Minibinder design against a CENP-V/GFA domain protein

The target is a CENP-V/GFA domain-containing protein from Alphaproteobacteria, and the sequence used may be just one domain of it. The binder is an 86-residue minibinder with three helices.

Target sequence: MNRKKRGGEVATYSGSCHCGAVNFEVNAELTKGVVCDCTICKRKGAVMVLIDKEQLTITSGTEQLSSYQFNTNIANHFFCRTCGIYTHHKRRRDDGFGVNTGCLDNFSVTDFDEVIKFKGSELSVVED

Starting binder: GLRRMRRYVRALERMLAGVERGDPDAMLEGEYNADNIEDSIGQAQRRHERAVRTGSASPESARLMARALVRAERLFDLIEEAVARQ

Structure prediction before any mutation:
């Protein structure tokens, strides 16, 4: 028996960048959001959700995405090349995604059961 | 430096303990930060290798850093394994 739910059910959410060039769908149960204070997360200022690789489908505008990597080029970060909106990142270890929930239609941060704050800055072993 | 690396190892130990207990927040953190952890260990390895190559680290300091890096990699593998078991 599944644990008691306190938020949404598995649903399909549509999403986009601001200008509409990049469109996608997320098929997931969105109950916990994440904010993190590591250097890239601090700058993008997004409440993120983690999903599996099968749960994100880019429905249009794949060619309108730009990618960004840094340092040892592990995660791959994506944003719309036209409007600059950060949409998602791809994790190397499991090929899953982090998705910027600000891009989702019909979803508000207040729909989360919980938004968890991580101290990603404490997980940097090198200086600045 | 070695002090920052030791602090980092303790942070990974705390994360592993939470994941091993099945703490959902620790598990989500391990999943969310896996790439960041891998990146940080990789950067520290590169800096260590440079310090050894250029002779800027004493033999003792280099040995202690190497041990800490091996420990950090093992902790990361254990965190990943524990997260995957859920």
């Amino acid at each position: 028996m599944n644990r008691k739910k306190r938020g949404g059910e598995v649903a399909t959410y549509s999403g986009s960048c601001h200008c509409g060039a990049v469109n996608f769908e997320v098929n997931a149960e969105l109950t916990k959001g994440v904010v993190c204070d590591c250097t890239i997360c601090k700058r993008k200022g997004a409440v993120m959700v983690l999903i599996d690789k099968e749960q994100l489908t880019i429905t249009s505008g794949t060619e309108q995405l730009s990618s960004y990597q840094f340092n040892t080029n592990i995660a791959n970060h994506f944003f719309c090349r036209t409007c600059g909106i950060y949409t998602h990142h791809k994790r190397r270890r499991d090929d899953g995604f982090g998705v910027n929930t600000g891009c989702l239609d019909n979803f508000s941060v207040t729909d989360f059961d919980e938004v968890i704050k991580f101290k990603g800055s404490e997980l940097s072993v090198v200086e600045d | 430096g070695l002090r920052r690396m030791r602090r980092y190892v303790r942070a990974l130990e705390r994360m592993l303990a939470g994941v091993e207990r099945g703490d959902p927040d620790a598990m989500l953190e391990g999943e969310y930060n896996a790439d960041n952890i891998e990146d940080s260990i990789g950067q520290a390895q590169r800096r260590h290798e440079r310090a050894v190559r250029t002779g800027s680290a004493s033999p003792e300091s280099a040995r202690l850093m190497a041990r800490a890096l091996v420990r950090a990699e093992r902790l990361f593998d254990l965190i990943e394994e524990a997260v995957a078991r859920q």

The site on the target includes a strand surface with V34, M48, L50 and F118, loops around N71 to A75 and R92 to D94, and a stretch near the C-terminus from G120 to E127. The starting binder meets it mainly through helix 2, with helices 1 and 3 at the sides.

All structures and binding outcomes here come from computation, and none has been measured. Each step makes substitutions in the best design so far, called the reference, and is compared with it.

Step 1. R to I at position 47 leaves predicted binding about the same. In helix 2 of the binder, R47 rests against the target's V126, whereas the shorter isoleucine makes no lasting contact. That contact appears to add little, and the starting design remains the reference.

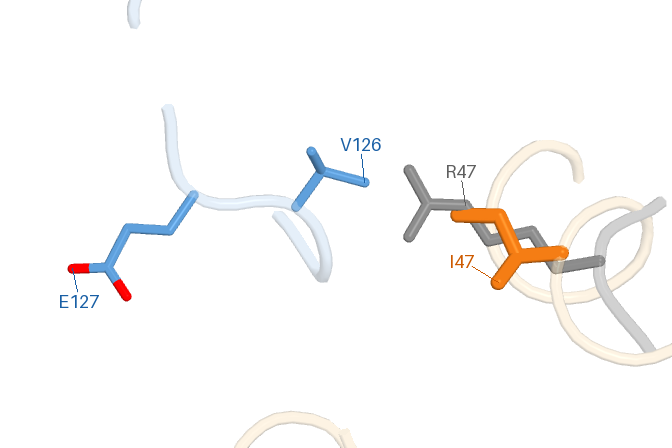
R to I at position 47 near target V126 and E127, with the old side chain in gray, the new one in orange and target residues in blue. Dashes in these pictures mark polar contacts in a single prediction; the description keeps to bonds found in a majority of the models.

Step 2. With D to N at position 25 and N to Q at position 33, both in helix 2, the binder is predicted to bind more tightly. Its D25 forms a salt bridge with target K32 but also lies close to the like charge of target E114. Neutral N25 hydrogen-bonds to both and still sits against target I116. Q33 touches target L123, just as N33 does. Relief of repulsion at position 25 is a plausible cause, though the substitutions are not tested separately. Both enter the reference.

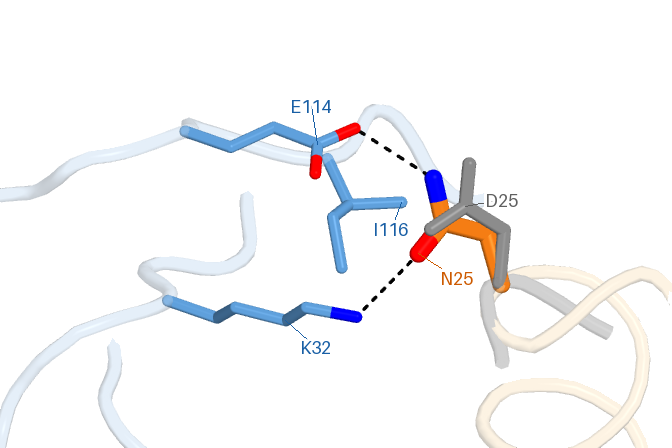
D to N at position 25, with target K32, E114 and I116.

Step 3. R to E at position 4 is computed to be favorable. R4, in binder helix 1, lies against target V125 and E127, while E4 has no persistent contact with the target. The contacts do not explain the gain, particularly as an acid replaces a base near a target glutamate. E4 is carried forward.

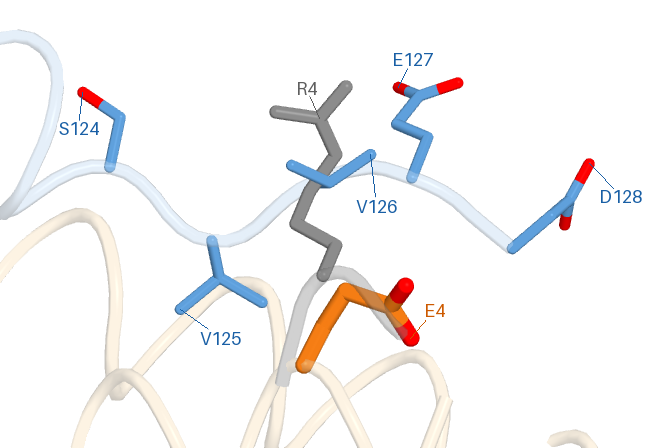
R to E at position 4, beside target residues S124 to D128.

Step 4. E to Q at position 4, together with E to R at position 38, is inferior by the score. Binder Q4 only grazes target V125. In helix 2, E38 leans on target I74 and forms a salt bridge with target R93, and R38 keeps neither contact. The binder's I37 settles against target L123. A positive charge probably suits the arginine-bearing loop poorly, but the loss cannot be assigned to either substitution alone. Neither is kept.

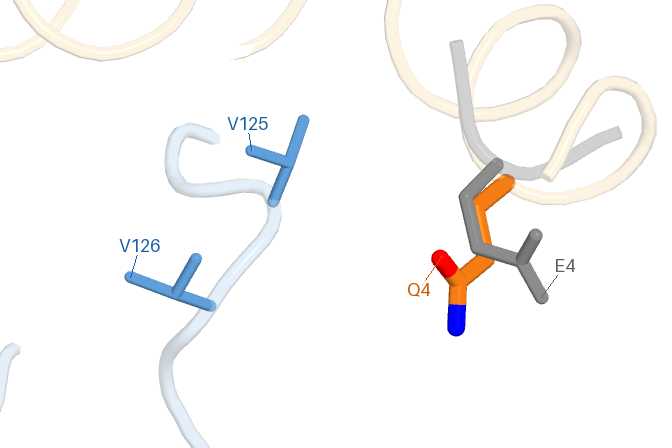
E to Q at position 4, with target V125 and V126.

Step 5. The binder with E to M at position 29 and E to L at position 38 is predicted to bind much more weakly. In the reference, these helix 2 glutamates reach different parts of the target: E29 lies against F118, and E38 meets I74 and R93. The variant cannot be placed reliably on the target, so its contacts are unknown. Leucine cannot form the salt bridge to R93, which may contribute, but either substitution could be responsible. The reference stands.

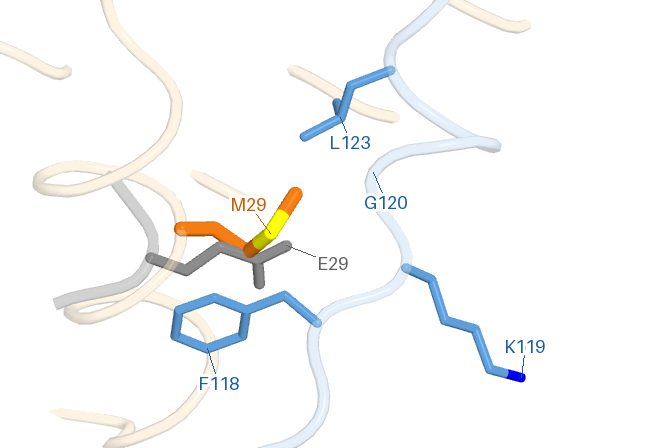
E to M at position 29, with the variant laid onto the earlier design's pose near target F118, K119, G120 and L123.

Step 6. I to N at position 37 is computed to be strongly unfavorable. I37, in binder helix 2, only brushes target L123, and N37 actually contacts it more fully. Elsewhere, binder Y8 loses its hydrogen bond to the L123 backbone and its contact with target S124, and binder D35 leaves target I74. Binder E4 and R7 gain contacts along the target's C-terminal stretch. These shifts do not clearly account for so large a loss. Asparagine may be a poor neighbor for leucine, or may support the helix less well. I37 stays.

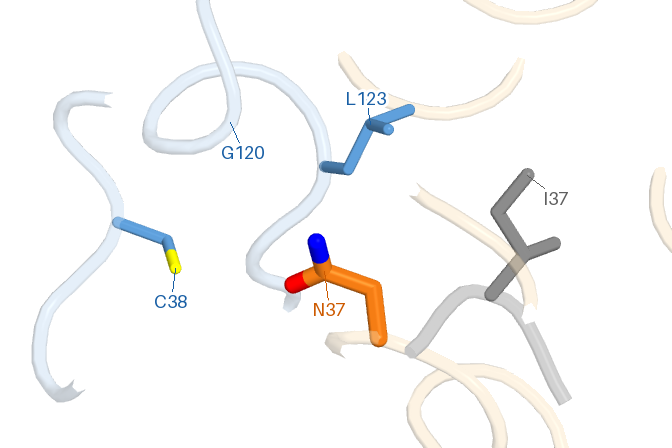
I to N at position 37, with the old binder laid onto the new pose near target C38, G120 and L123.

Step 7. The score is essentially unchanged by E to Q at position 31. E31, in binder helix 2, lies against target L50 and R91 and forms a salt bridge with R91, but is also near the target's acidic D52 and D94. Q31 keeps the packing and hydrogen-bonds to D94. The lost attraction and the relieved repulsion may roughly cancel. The reference retains E31.

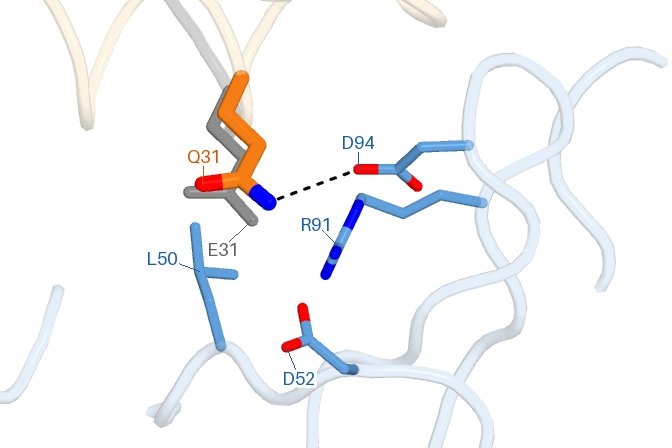
E to Q at position 31, among target L50, D52, R91 and D94.

Step 8. R to Q at position 46 makes no clear difference to predicted binding. The binder's R46, late in helix 2, just reaches target N71 and T72, and Q46 has no stable contact. There seems to be little here to lose, and the substitution is not adopted.

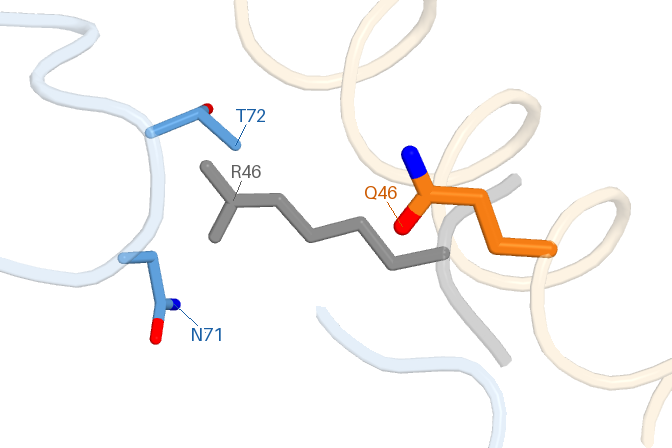
R to Q at position 46, near target N71 and T72.

Step 9. After N to G at position 25, the binder is predicted to bind more weakly. Its N25 hydrogen-bonds to target K32 and E114 and rests on I116, whereas glycine has only a faint contact with target F118. Glycine also avoids a charge clash with E114, so the result suggests that the asparagine's own contacts are useful. Added backbone flexibility in helix 2 may cost something too. N25 is retained.

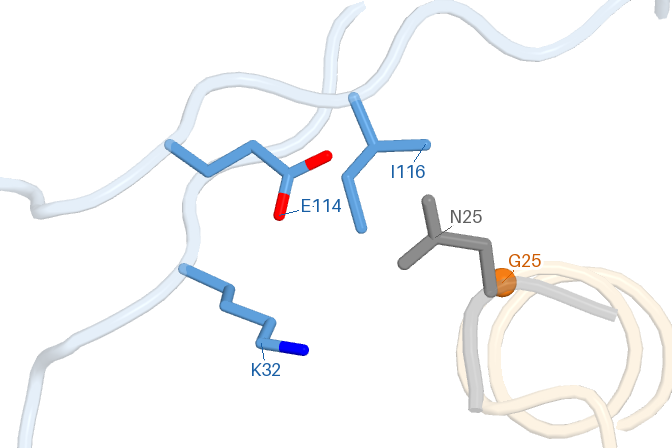
N to G at position 25, with target K32, E114 and I116.

Step 10. E to K at position 29, combined with E to Q at position 38, is far inferior by the score. The reference sets binder E29 against target F118 and binder E38 against target I74 and R93, but no dependable bound arrangement emerges for the variant. As in step 5, both acids are removed, this time for polar residues. At least one glutamate probably matters, although these paired changes cannot show which. Both substitutions are discarded.

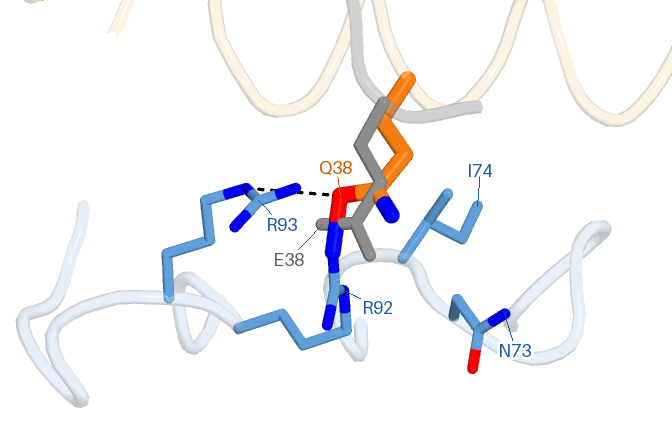
E to Q at position 38, with target N73, I74, R92 and R93.

Step 11. D to F at position 39 is computed to be unfavorable. D39, in binder helix 2, hydrogen-bonds to target N71 and T72, including the T72 backbone. Phenylalanine still touches N71 but has no polar group to make those bonds. Binder D35 also loses contact with target I74, and binder E38 loses its salt bridge to target R93. The bulky ring likely disturbs the fit along these loops, and D39 stays.

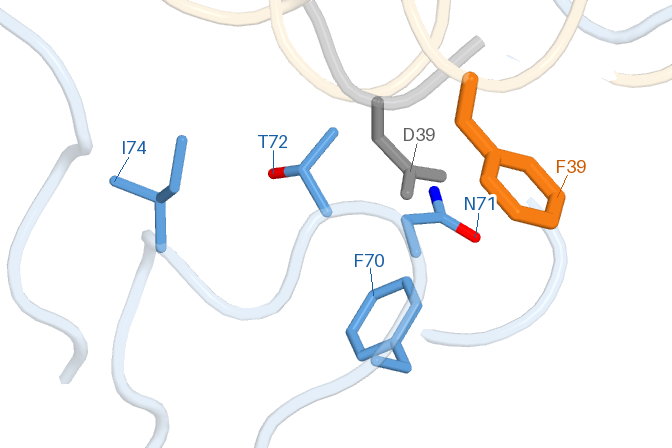
D to F at position 39, against target F70, N71, T72 and I74.

Step 12. With Y to F at position 8, the binder is predicted to bind much more tightly. Y8, in helix 1, hydrogen-bonds to the backbone of target L123 and contacts L123, S124 and V125. F8 gives up that bond and the S124 contact but stays against the two nonpolar side chains. Binder E4 now meets target V125 and E127, and binder R7 hydrogen-bonds to the target's S124 backbone. Similar shifts accompany the loss in step 6, so they are not a sufficient explanation. A ring without a hydroxyl may simply be easier to bury against leucine and valine. F8 joins the reference.

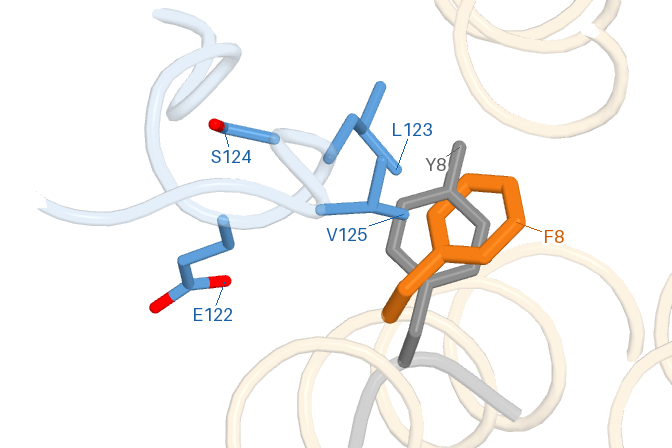
Y to F at position 8, with target E122, L123, S124 and V125.

Step 13. R to Y at position 46 is neutral by the score. In the current reference, binder R46 touches target T72. The tyrosine finds no steady partner, while binder R7 gains a contact with target E122. Together with step 8, this suggests that position 46 contributes little. The reference is unchanged.

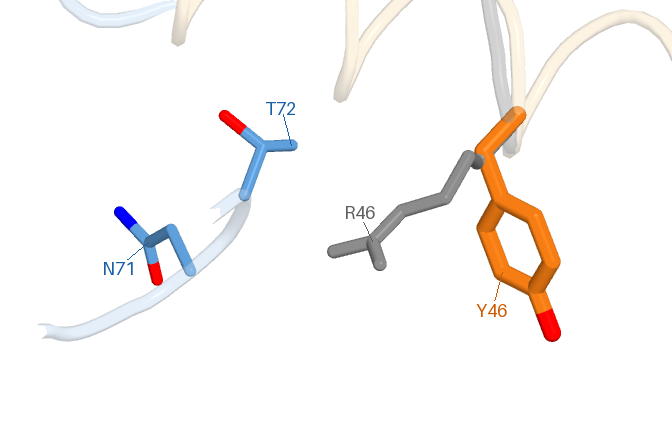
R to Y at position 46, near target N71 and T72.

Step 14. Predicted binding weakens with D to S at position 39. The binder's serine keeps the hydrogen bond to the target's T72 backbone but lacks the aspartate's other bonds to N71 and T72. Binder L28, E38 and Q43 lose contact with target V34, I74 and N71, respectively, while binder Y32 gains target H89. Since both a large nonpolar residue and a small polar one fall short, the carboxylate's fuller hydrogen bonding probably matters. D39 is kept.

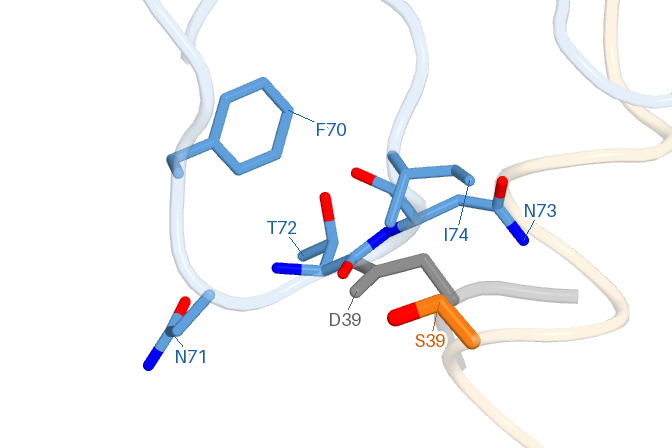
D to S at position 39, beside the target loop from F70 to I74.

Step 15. E to V at position 31 is computed to be neither favorable nor unfavorable. Binder V31 lies against target L50 and R91, without the glutamate's salt bridge to R91 or its like-charge approach to D52 and D94. The binder's L28, E38 and Q43 lose the same contacts as in step 14, while R7, Y32 and Q43 gain others. As with glutamine, giving up both attraction and repulsion seems to be an even trade. E31 remains.

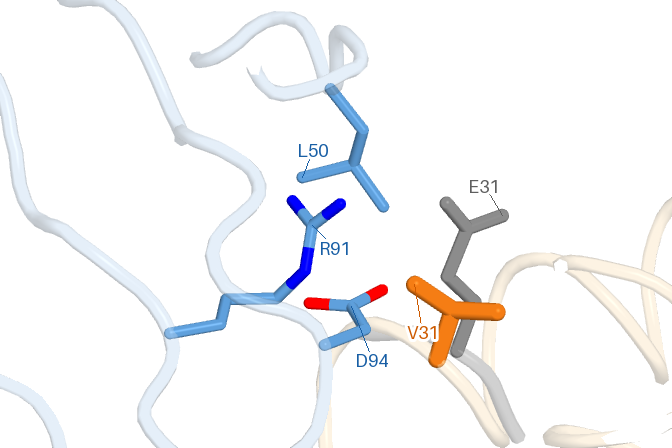
E to V at position 31, with target L50, R91 and D94.

Step 16. D to T at position 35 is inferior by the score. D35, in binder helix 2, fits against target I74, A75, R91 and R92 and hydrogen-bonds to the backbone of R92 and R93. Threonine retains only I74, and binder E38 loses its salt bridge to target R92. A carboxylate is well suited to accepting bonds from backbone NH groups, and the neutral, branched threonine apparently cannot fill that role. It is not adopted.

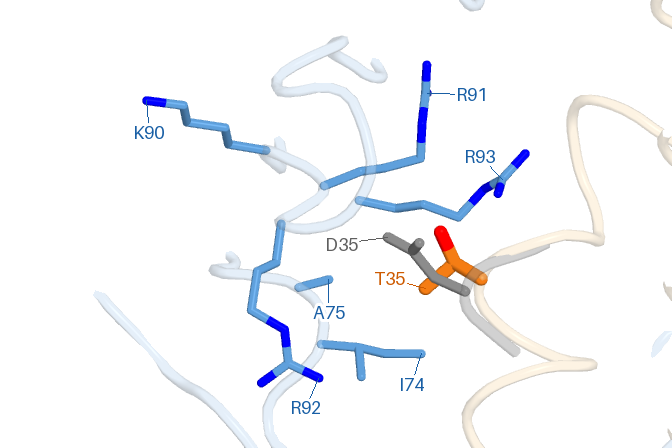
D to T at position 35, with target I74, A75 and K90 to R93.

The best design is the reference from step 12. It carries R to E at position 4, Y to F at position 8, D to N at position 25 and N to Q at position 33. It is far superior to the start by the score, and its interface is predicted with confidence.

Final binder: GLREMRRFVRALERMLAGVERGDPNAMLEGEYQADNIEDSIGQAQRRHERAVRTGSASPESARLMARALVRAERLFDLIEEAVARQ

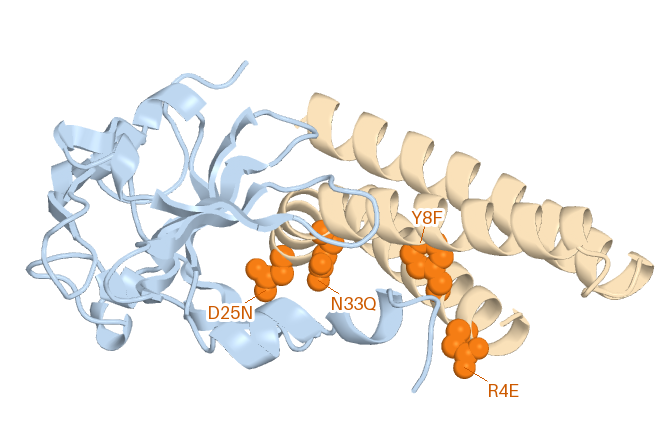
The final complex, with the target in pale blue, the binder in pale orange and side chains that differ from the start as orange spheres.

Against this target, the predictions favor a binder whose helix 2 presents aspartates at positions 35 and 39, hydrogen-bonded to the target's R92–R93 backbone and N71–T72 loop. They favor keeping E29 against target F118 and E38 beside target R92 and R93, although neither is tested alone. At position 25, a neutral amide suits the oppositely charged target pair K32 and E114. Binder L28 and Y32 cover the nonpolar surface around target V34, L50 and F118, but are never varied.

At target L123, the predictions favor nonpolar partners: phenylalanine over tyrosine at binder position 8, and isoleucine over asparagine at 37. Glutamate is preferred to arginine at position 4, for unclear reasons, while positions 31, 46 and 47 tolerate the substitutions tried. The changes computed to be worth avoiding are glycine at 25, asparagine at 37, replacement of the aspartate at 35 or 39, and removal of the glutamates at 29 and 38 together.